Engineer: The target is the UPF0102 protein DDZ73_16365 from Pseudomonadota: MKRRPPGSHHWSEDIAAEFLQRQGLVLLLRNYRSRTGEIDLIMIDGQTLVFIEVKQRRDSQFGRPEEAVSRAKQAKLRRTAASYLQRHDRLQSRPCRFDVVAITGSPHAPDCRWIQNAFH

The starting nanobody is: EVQLVESGGGLVQPGGSLRLSCAASGFTFSWYSMSWVRQAPGKGLEWIGRIYLGGFTEYNPSLQSLVTISRDNSKNTLYLQMNSLRAEDTATYYCARAGDDNEGPAYWGQGTTVTVSS

Predicted structure:
């Protein structure tokens, strides 16, 4: 039985992608995977290549979920982004950044918080 | 199963324009980047360009002034607009879907033939 395509993803990622597209970002890929890890969304914001971590919180506690990306996860995201850039020469010259989109609530009533340049 | 069916080819005069279509089925179209590739008679494959999920495009630099790739995710359809066609643009044109890792062309259509001749 074949594994499902890597484009399979959680509803919060769909909400985040739609939200960011309304902000003018253009979606490149969803659920990018390599041997070093995975990236939820890869998008373009003008000249900037944006790697996005989507974080889902179940509780009603709207805090600072963007600060919850651990140093280990940050390192994994950087390695995975580097792997992506190695395979896509045409994108290597663009500035890059890492963003977080925090999603709370439900698919029918989501609340999005977008943190640009959440880490380096 | 992945199916890609190109259409819109035919005979066109030099300087003319043509729009090719690619109907996609058997997969979630909006999850994959798509490409156009062509092959002139007796020649190798020539990459035309790639369109990403949200519409960002990359083109073969030698062709980018002649072509525009677009997609309509609601119709599961990929398009290639070609303008100012020349005899050397005579080829079979293929659409292709990225693989499951969203890399390279992996699944191909049967192609549609464009002939540019006076």

Analyst: Every structure and outcome here is computed rather than measured.

Engineer: Does F56W/D100V make the nanobody a stronger binder, a weaker one, or neither?

Analyst: Weaker, by prediction. In the start, CDR2's Phe56 rests against target Leu28, Ile44, Leu91 and Arg94, and CDR3's Asp100 meets target Pro6. The variant has no reliable pose. Tryptophan may be too bulky for that patch, but either substitution could be responsible.

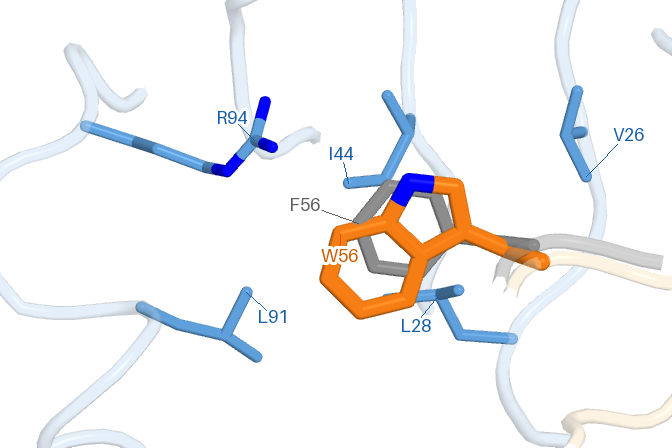
F56W near target Leu28, Ile44, Leu91 and Arg94, with the old side chain gray, the new one orange and target residues blue. Throughout, dashed lines are the polar contacts of just the one model drawn; the text counts only contacts that most of the models share.

Engineer: If the running best acquires D100L, which way does binding move?

Analyst: Probably nowhere; the prediction is flat, so the start stays. Binder Asp100 lies against target Pro6, while leucine only grazes Pro5 and Pro6. Binder Tyr32 and Asn102 gain contact with that Pro6, and binder Leu53 loses target Arg30. The acid seems dispensable.

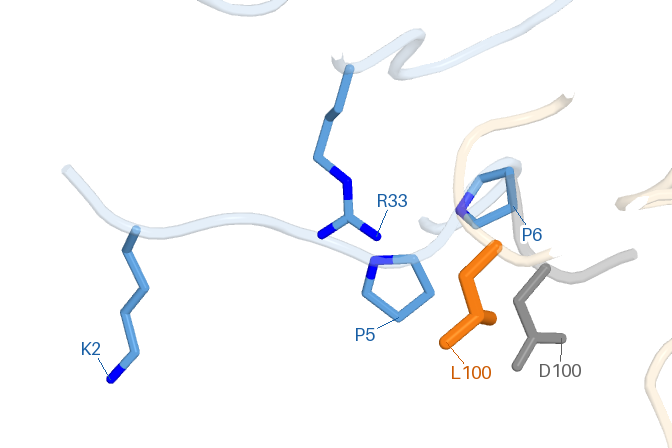
D100L beside target Pro5 and Pro6.

Engineer: Would you expect W31D/G54E to destabilise the complex?

Analyst: Yes, severe destabilisation is predicted, with no dependable placement. Beforehand, CDR1's Trp31 touches target His9, and CDR2's Gly54 forms a backbone hydrogen bond with target Leu27. Losing the ring or crowding that backbone pairing could each explain it.

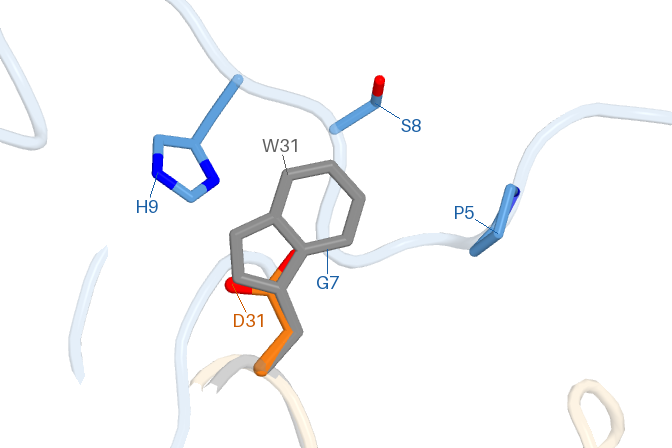
W31D overlaid on the earlier pose, near target Pro5 and His9.

Engineer: Does Y52N/L53Q reduce binding?

Analyst: Yes, predicted binding falls sharply. In CDR2, Tyr52 covers target Leu28 and Leu29, while Leu53 lies along the target strand from Leu27 to Arg30, bonding backbone to backbone with Leu28. The variant cannot be placed reliably. Polar amides probably suit these leucines poorly, though their separate effects are unresolved.

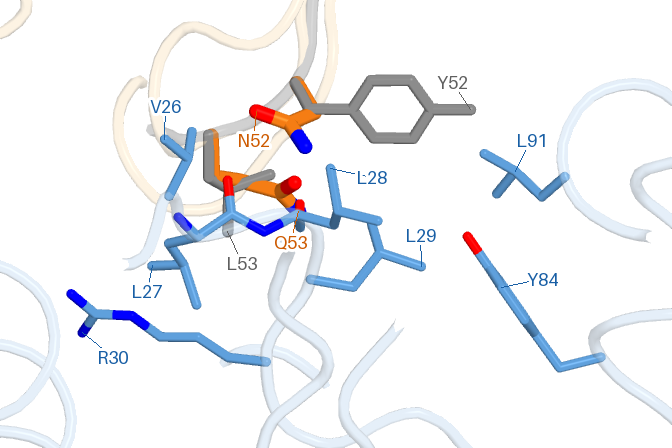
Y52N/L53Q overlaid on the earlier pose, along target Leu27 to Arg30.

Engineer: Does Y52M make the binder stick better?

Analyst: No, modelled binding is far worse, and the pose becomes uncertain. Methionine is hydrophobic, so greasiness alone seems insufficient against target Leu28 and Leu29. The flat, rigid ring of binder Tyr52 may be what fits.

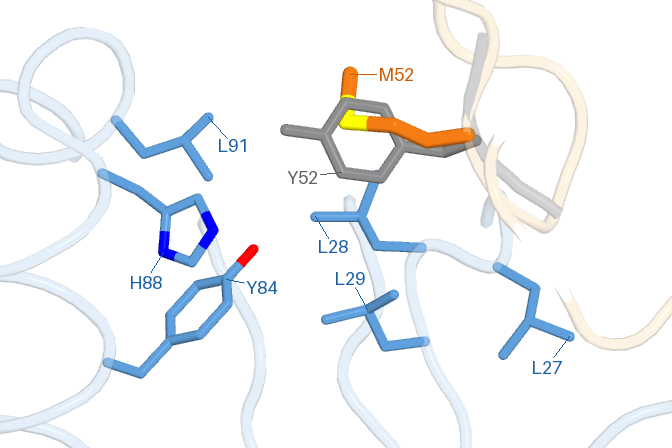
Y52M overlaid on the earlier pose, near target Leu28, Leu29 and Tyr84.

Engineer: F56V would impair recognition of the target. True?

Analyst: True, predicted recognition suffers, and no clear pose emerges. Valine is probably too short to span target Leu28, Ile44 and Leu91 as binder Phe56 does. Since the tryptophan variant also loses, albeit with a second substitution, phenylalanine may be about the size this patch takes.

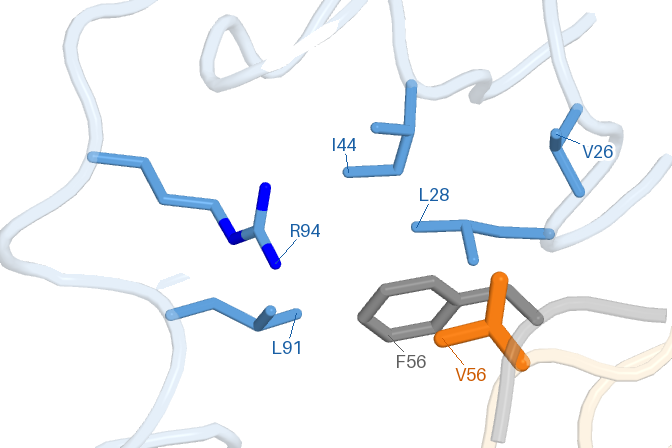
F56V facing target Leu28, Ile44 and Leu91.

Engineer: Where does L53S belong: stronger binder, weaker binder, or no change?

Analyst: A much weaker binder in the prediction, with no trustworthy pose. Serine could in principle keep the backbone bond to target Leu28, which suggests that the nonpolar side chain of binder Leu53 matters along that strand.

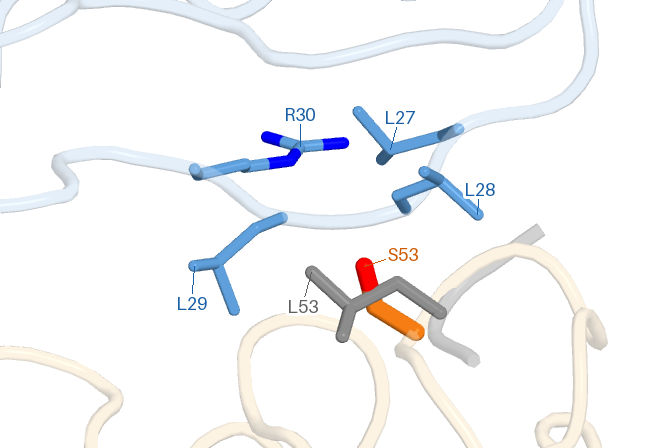
L53S beside target Leu27 to Arg30.

Engineer: Suppose the running best takes on Y32N/E103D. Where does binding go?

Analyst: Downward, the prediction says, and the placement is unclear. CDR1's Tyr32 has no consistent target contact, while CDR3's Glu103 forms a salt bridge with target Arg87. Aspartate keeps the charge with less reach, and the tyrosine might support the binder's own loops, so either could matter.

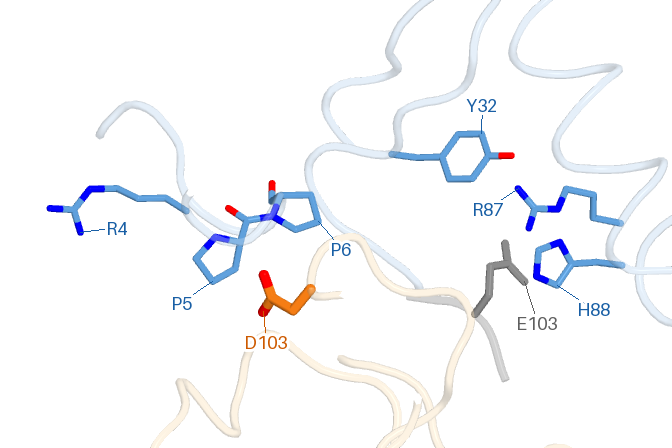
E103D overlaid on the earlier pose, near target Arg87 and His88.

Engineer: Is W31Y/D101G likely to destabilise the complex?

Analyst: No, it is predicted to stabilise it, and this variant becomes the running best. Where binder Trp31 touches target His9, Tyr31 instead lies against target Arg30 and hydrogen-bonds to it. In CDR3, Asp101 has no steady partner, but Gly101 makes a backbone hydrogen bond with target Arg33. Tyrosine's hydroxyl and glycine's flexibility may both help; neither is tested alone.

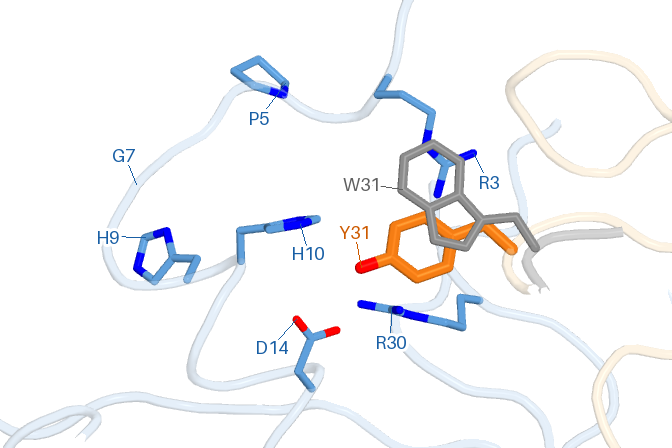
W31Y among target His9, Asp14 and Arg30.

Engineer: Does Y31D/E103D reduce binding from there?

Analyst: Yes, computed binding drops, leaving no reliable pose. Aspartate lacks the ring that binder Tyr31 sets against target Arg30. Binder Glu103 only brushes target Arg33 and Ser34 in the running best, but E103D appears in another losing pair, so it may share the blame.

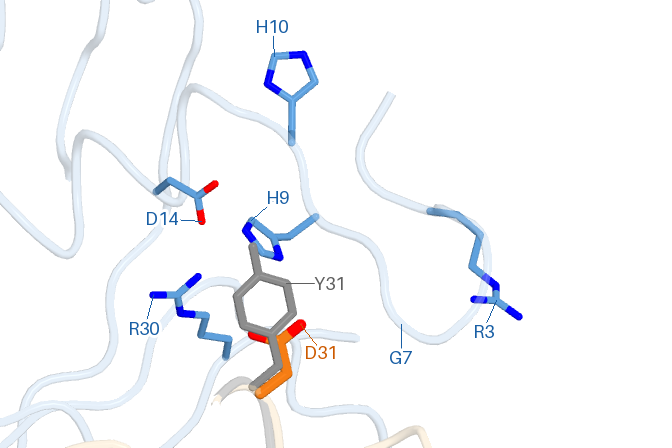
Y31D near target Asp14 and Arg30.

Engineer: Does G104D give the binder a better grip?

Analyst: No, predicted binding stays roughly level, so it is not kept. CDR3's Gly104 has no regular contact, whereas Asp104 forms a salt bridge with target Arg87, and binder Glu103 gains hydrogen bonds to target Tyr84 and His88. However, binder Tyr52 and Asn102 leave target Leu29, and binder Leu53 loses its backbone bond to target Leu28. The gains and losses may cancel.

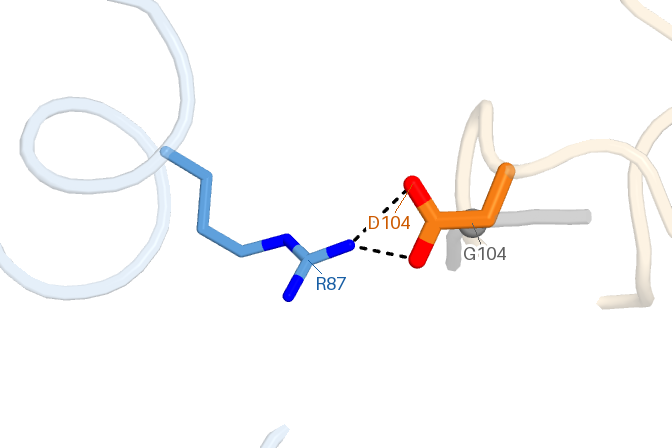
G104D beside target Arg87.

Engineer: Y52M would impair recognition in the current running best. True?

Analyst: True, the predicted loss is again large, with no settled pose. Binder Tyr52 still covers target Leu28 and Leu29 in the running best, and W31Y/D101G apparently cannot make up for replacing its ring.

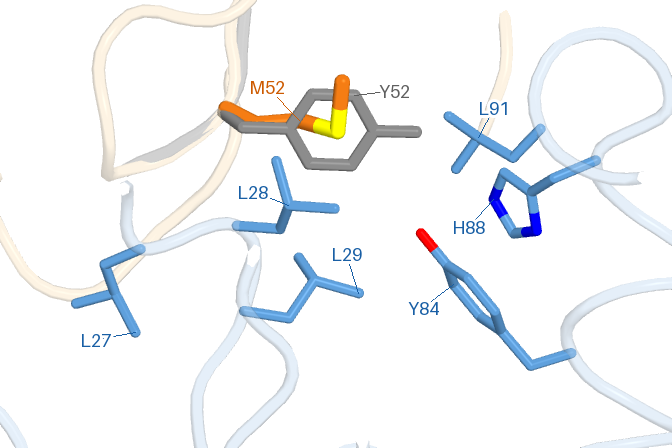
Y52M overlaid on the earlier pose, facing target Leu28 and Leu29.

Engineer: Sort N102G: stronger, weaker, or unchanged?

Analyst: Far weaker, as modelled. CDR3's Asn102 rests on target Leu29 and hydrogen-bonds to the backbone of target Arg30. The variant's placement is uncertain, but glycine has no side chain to offer and, next to binder Gly101, may leave the loop too floppy.

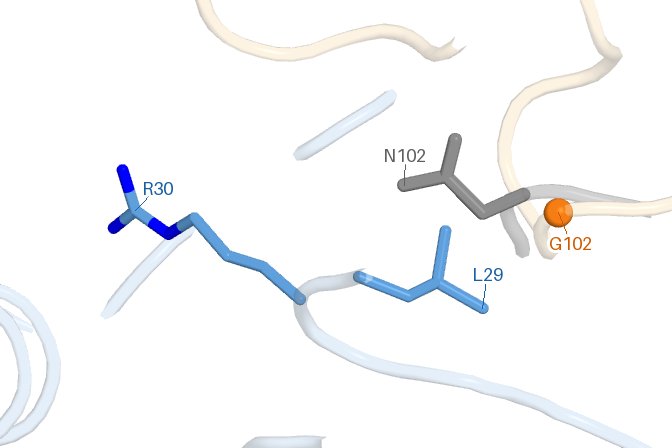
N102G beside target Leu29 and Arg30.

Engineer: With S33V added to the running best, which direction would binding move?

Analyst: Upward, by prediction, and it is carried forward. CDR1's Ser33 grazes target Leu29, and valine only brushes Leu28 and Leu29, so direct contact explains little. The pose shifts: binder Glu103 now meets target Leu29 and hydrogen-bonds to target Tyr84 and His88. Binder Tyr52 and Asn102 lose that Leu29, and binder Gly101 loses its bond to target Arg33. A small nonpolar group beside the leucines may favor this new seating.

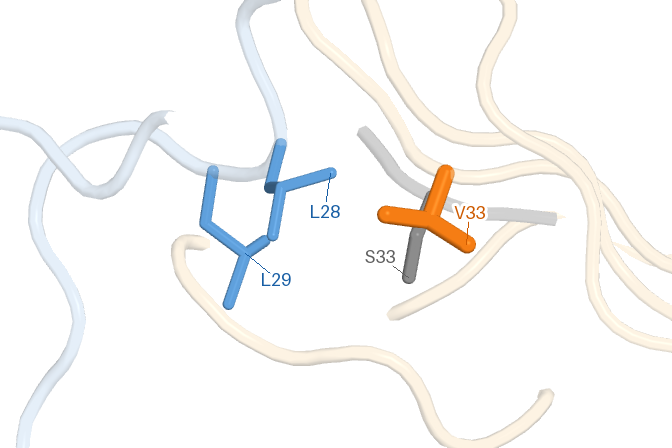
S33V near target Leu28 and Leu29.

Engineer: Would you expect G104D to destabilise the complex now that Val33 is in the binder?

Analyst: No, the modelled complex is stabilised, making this the running best. Binder Asp104 again forms a salt bridge with target Arg87 where glycine has no steady partner, but this time no other contact is lost. The shifted pose plausibly accommodates the charge pair without a trade-off.

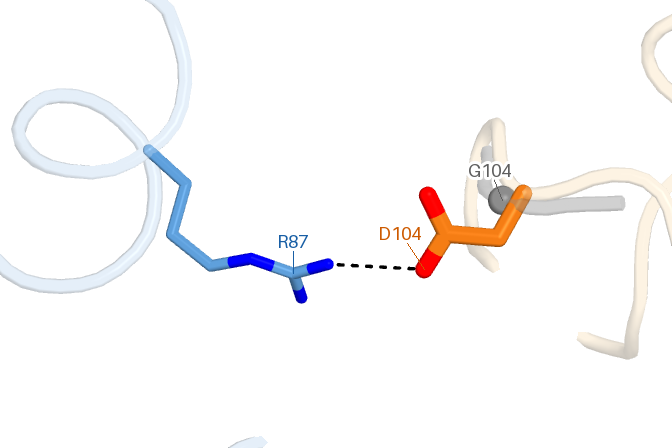
G104D with target Arg87.

Engineer: Does V33A/E103R reduce binding?

Analyst: Yes, predicted binding falls steeply. Binder Ala33 keeps only a light touch on target Leu29. Binder Arg103 lies against target Arg33, giving up glutamate's hydrogen bonds to target Tyr84 and His88. Binder Arg50 bonds to that His88, and binder Tyr52 and Gly101 regain target Leu29 and Arg33 respectively, without rescuing the result. Positive charge may suit this arginine-rich area poorly, though trimming the valine could also contribute.

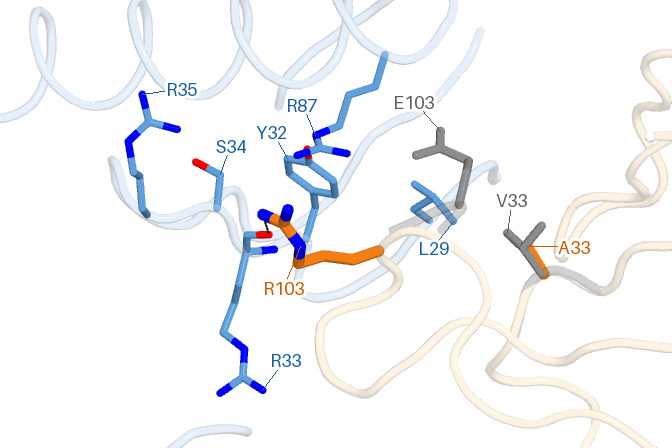
V33A/E103R near target Leu29, Arg33 and Arg87, with the old binder overlaid on the new pose.

Engineer: Does G54P help the binder stick?

Analyst: No, expected binding is far worse, and no credible pose remains. Binder Gly54 pairs with the backbone of target Leu27. Proline has no amide hydrogen and restricts the backbone's shape, and either feature could break that pairing.

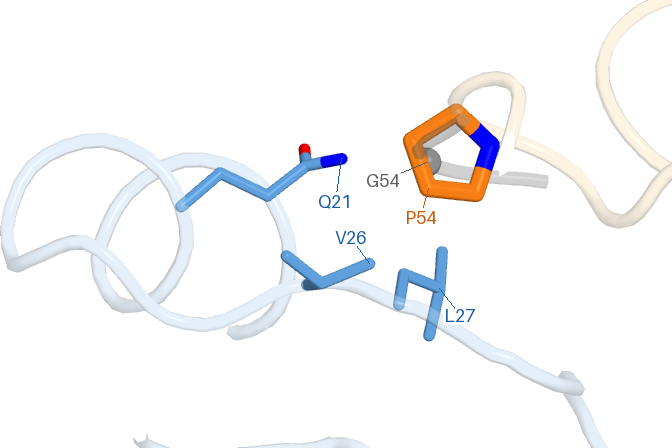
G54P near target Gln21, Val26 and Leu27.

Engineer: Which design is best overall?

Analyst: The one carrying W31Y/S33V/D101G/G104D, predicted to bind far better than the start, with a confidently modelled interface: EVQLVESGGGLVQPGGSLRLSCAASGFTFSYYVMSWVRQAPGKGLEWIGRIYLGGFTEYNPSLQSLVTISRDNSKNTLYLQMNSLRAEDTATYYCARAGDGNEDPAYWGQGTTVTVSS

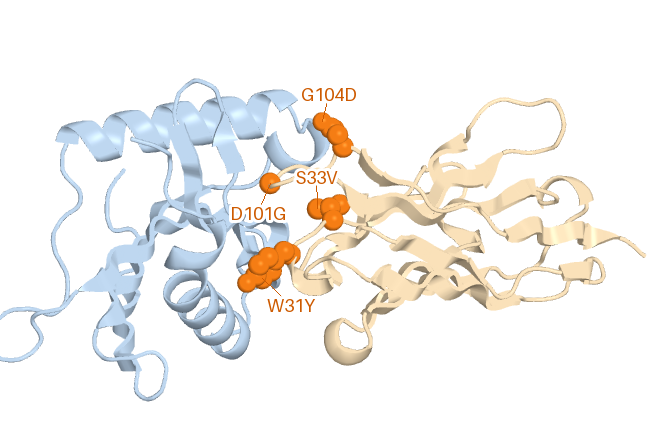
The final complex, with the target pale blue, the binder pale orange and side chains that differ from the start as orange spheres.

Engineer: What does this target want from a binder?

Analyst: The predictions favor a CDR2 fitted to the target's leucine-rich strand. That means the binder's aromatic Tyr52 on target Leu28, nonpolar Leu53 along target Leu27 to Arg30, and Phe56 on target Leu28 and Ile44, with backbone hydrogen bonds from binder Leu53 and Gly54.

Around that core, they favor binder Tyr31, which ends up against target Arg30 and hydrogen-bonded to target Asp14, together with binder Gly101 and a small nonpolar Val33. Acidic CDR3 side chains complete the interface: Glu103 bonds to target Tyr84 and His88, and Asp104 pairs with target Arg87, a gain seen only once binder Val33 is present.

They disfavor methionine at binder position 52, serine at 53, proline at 54, valine at 56 and glycine at 102. Aspartate at 31 and a shortened or positive side chain at 103 also look unfavorable, though that evidence comes only from paired substitutions.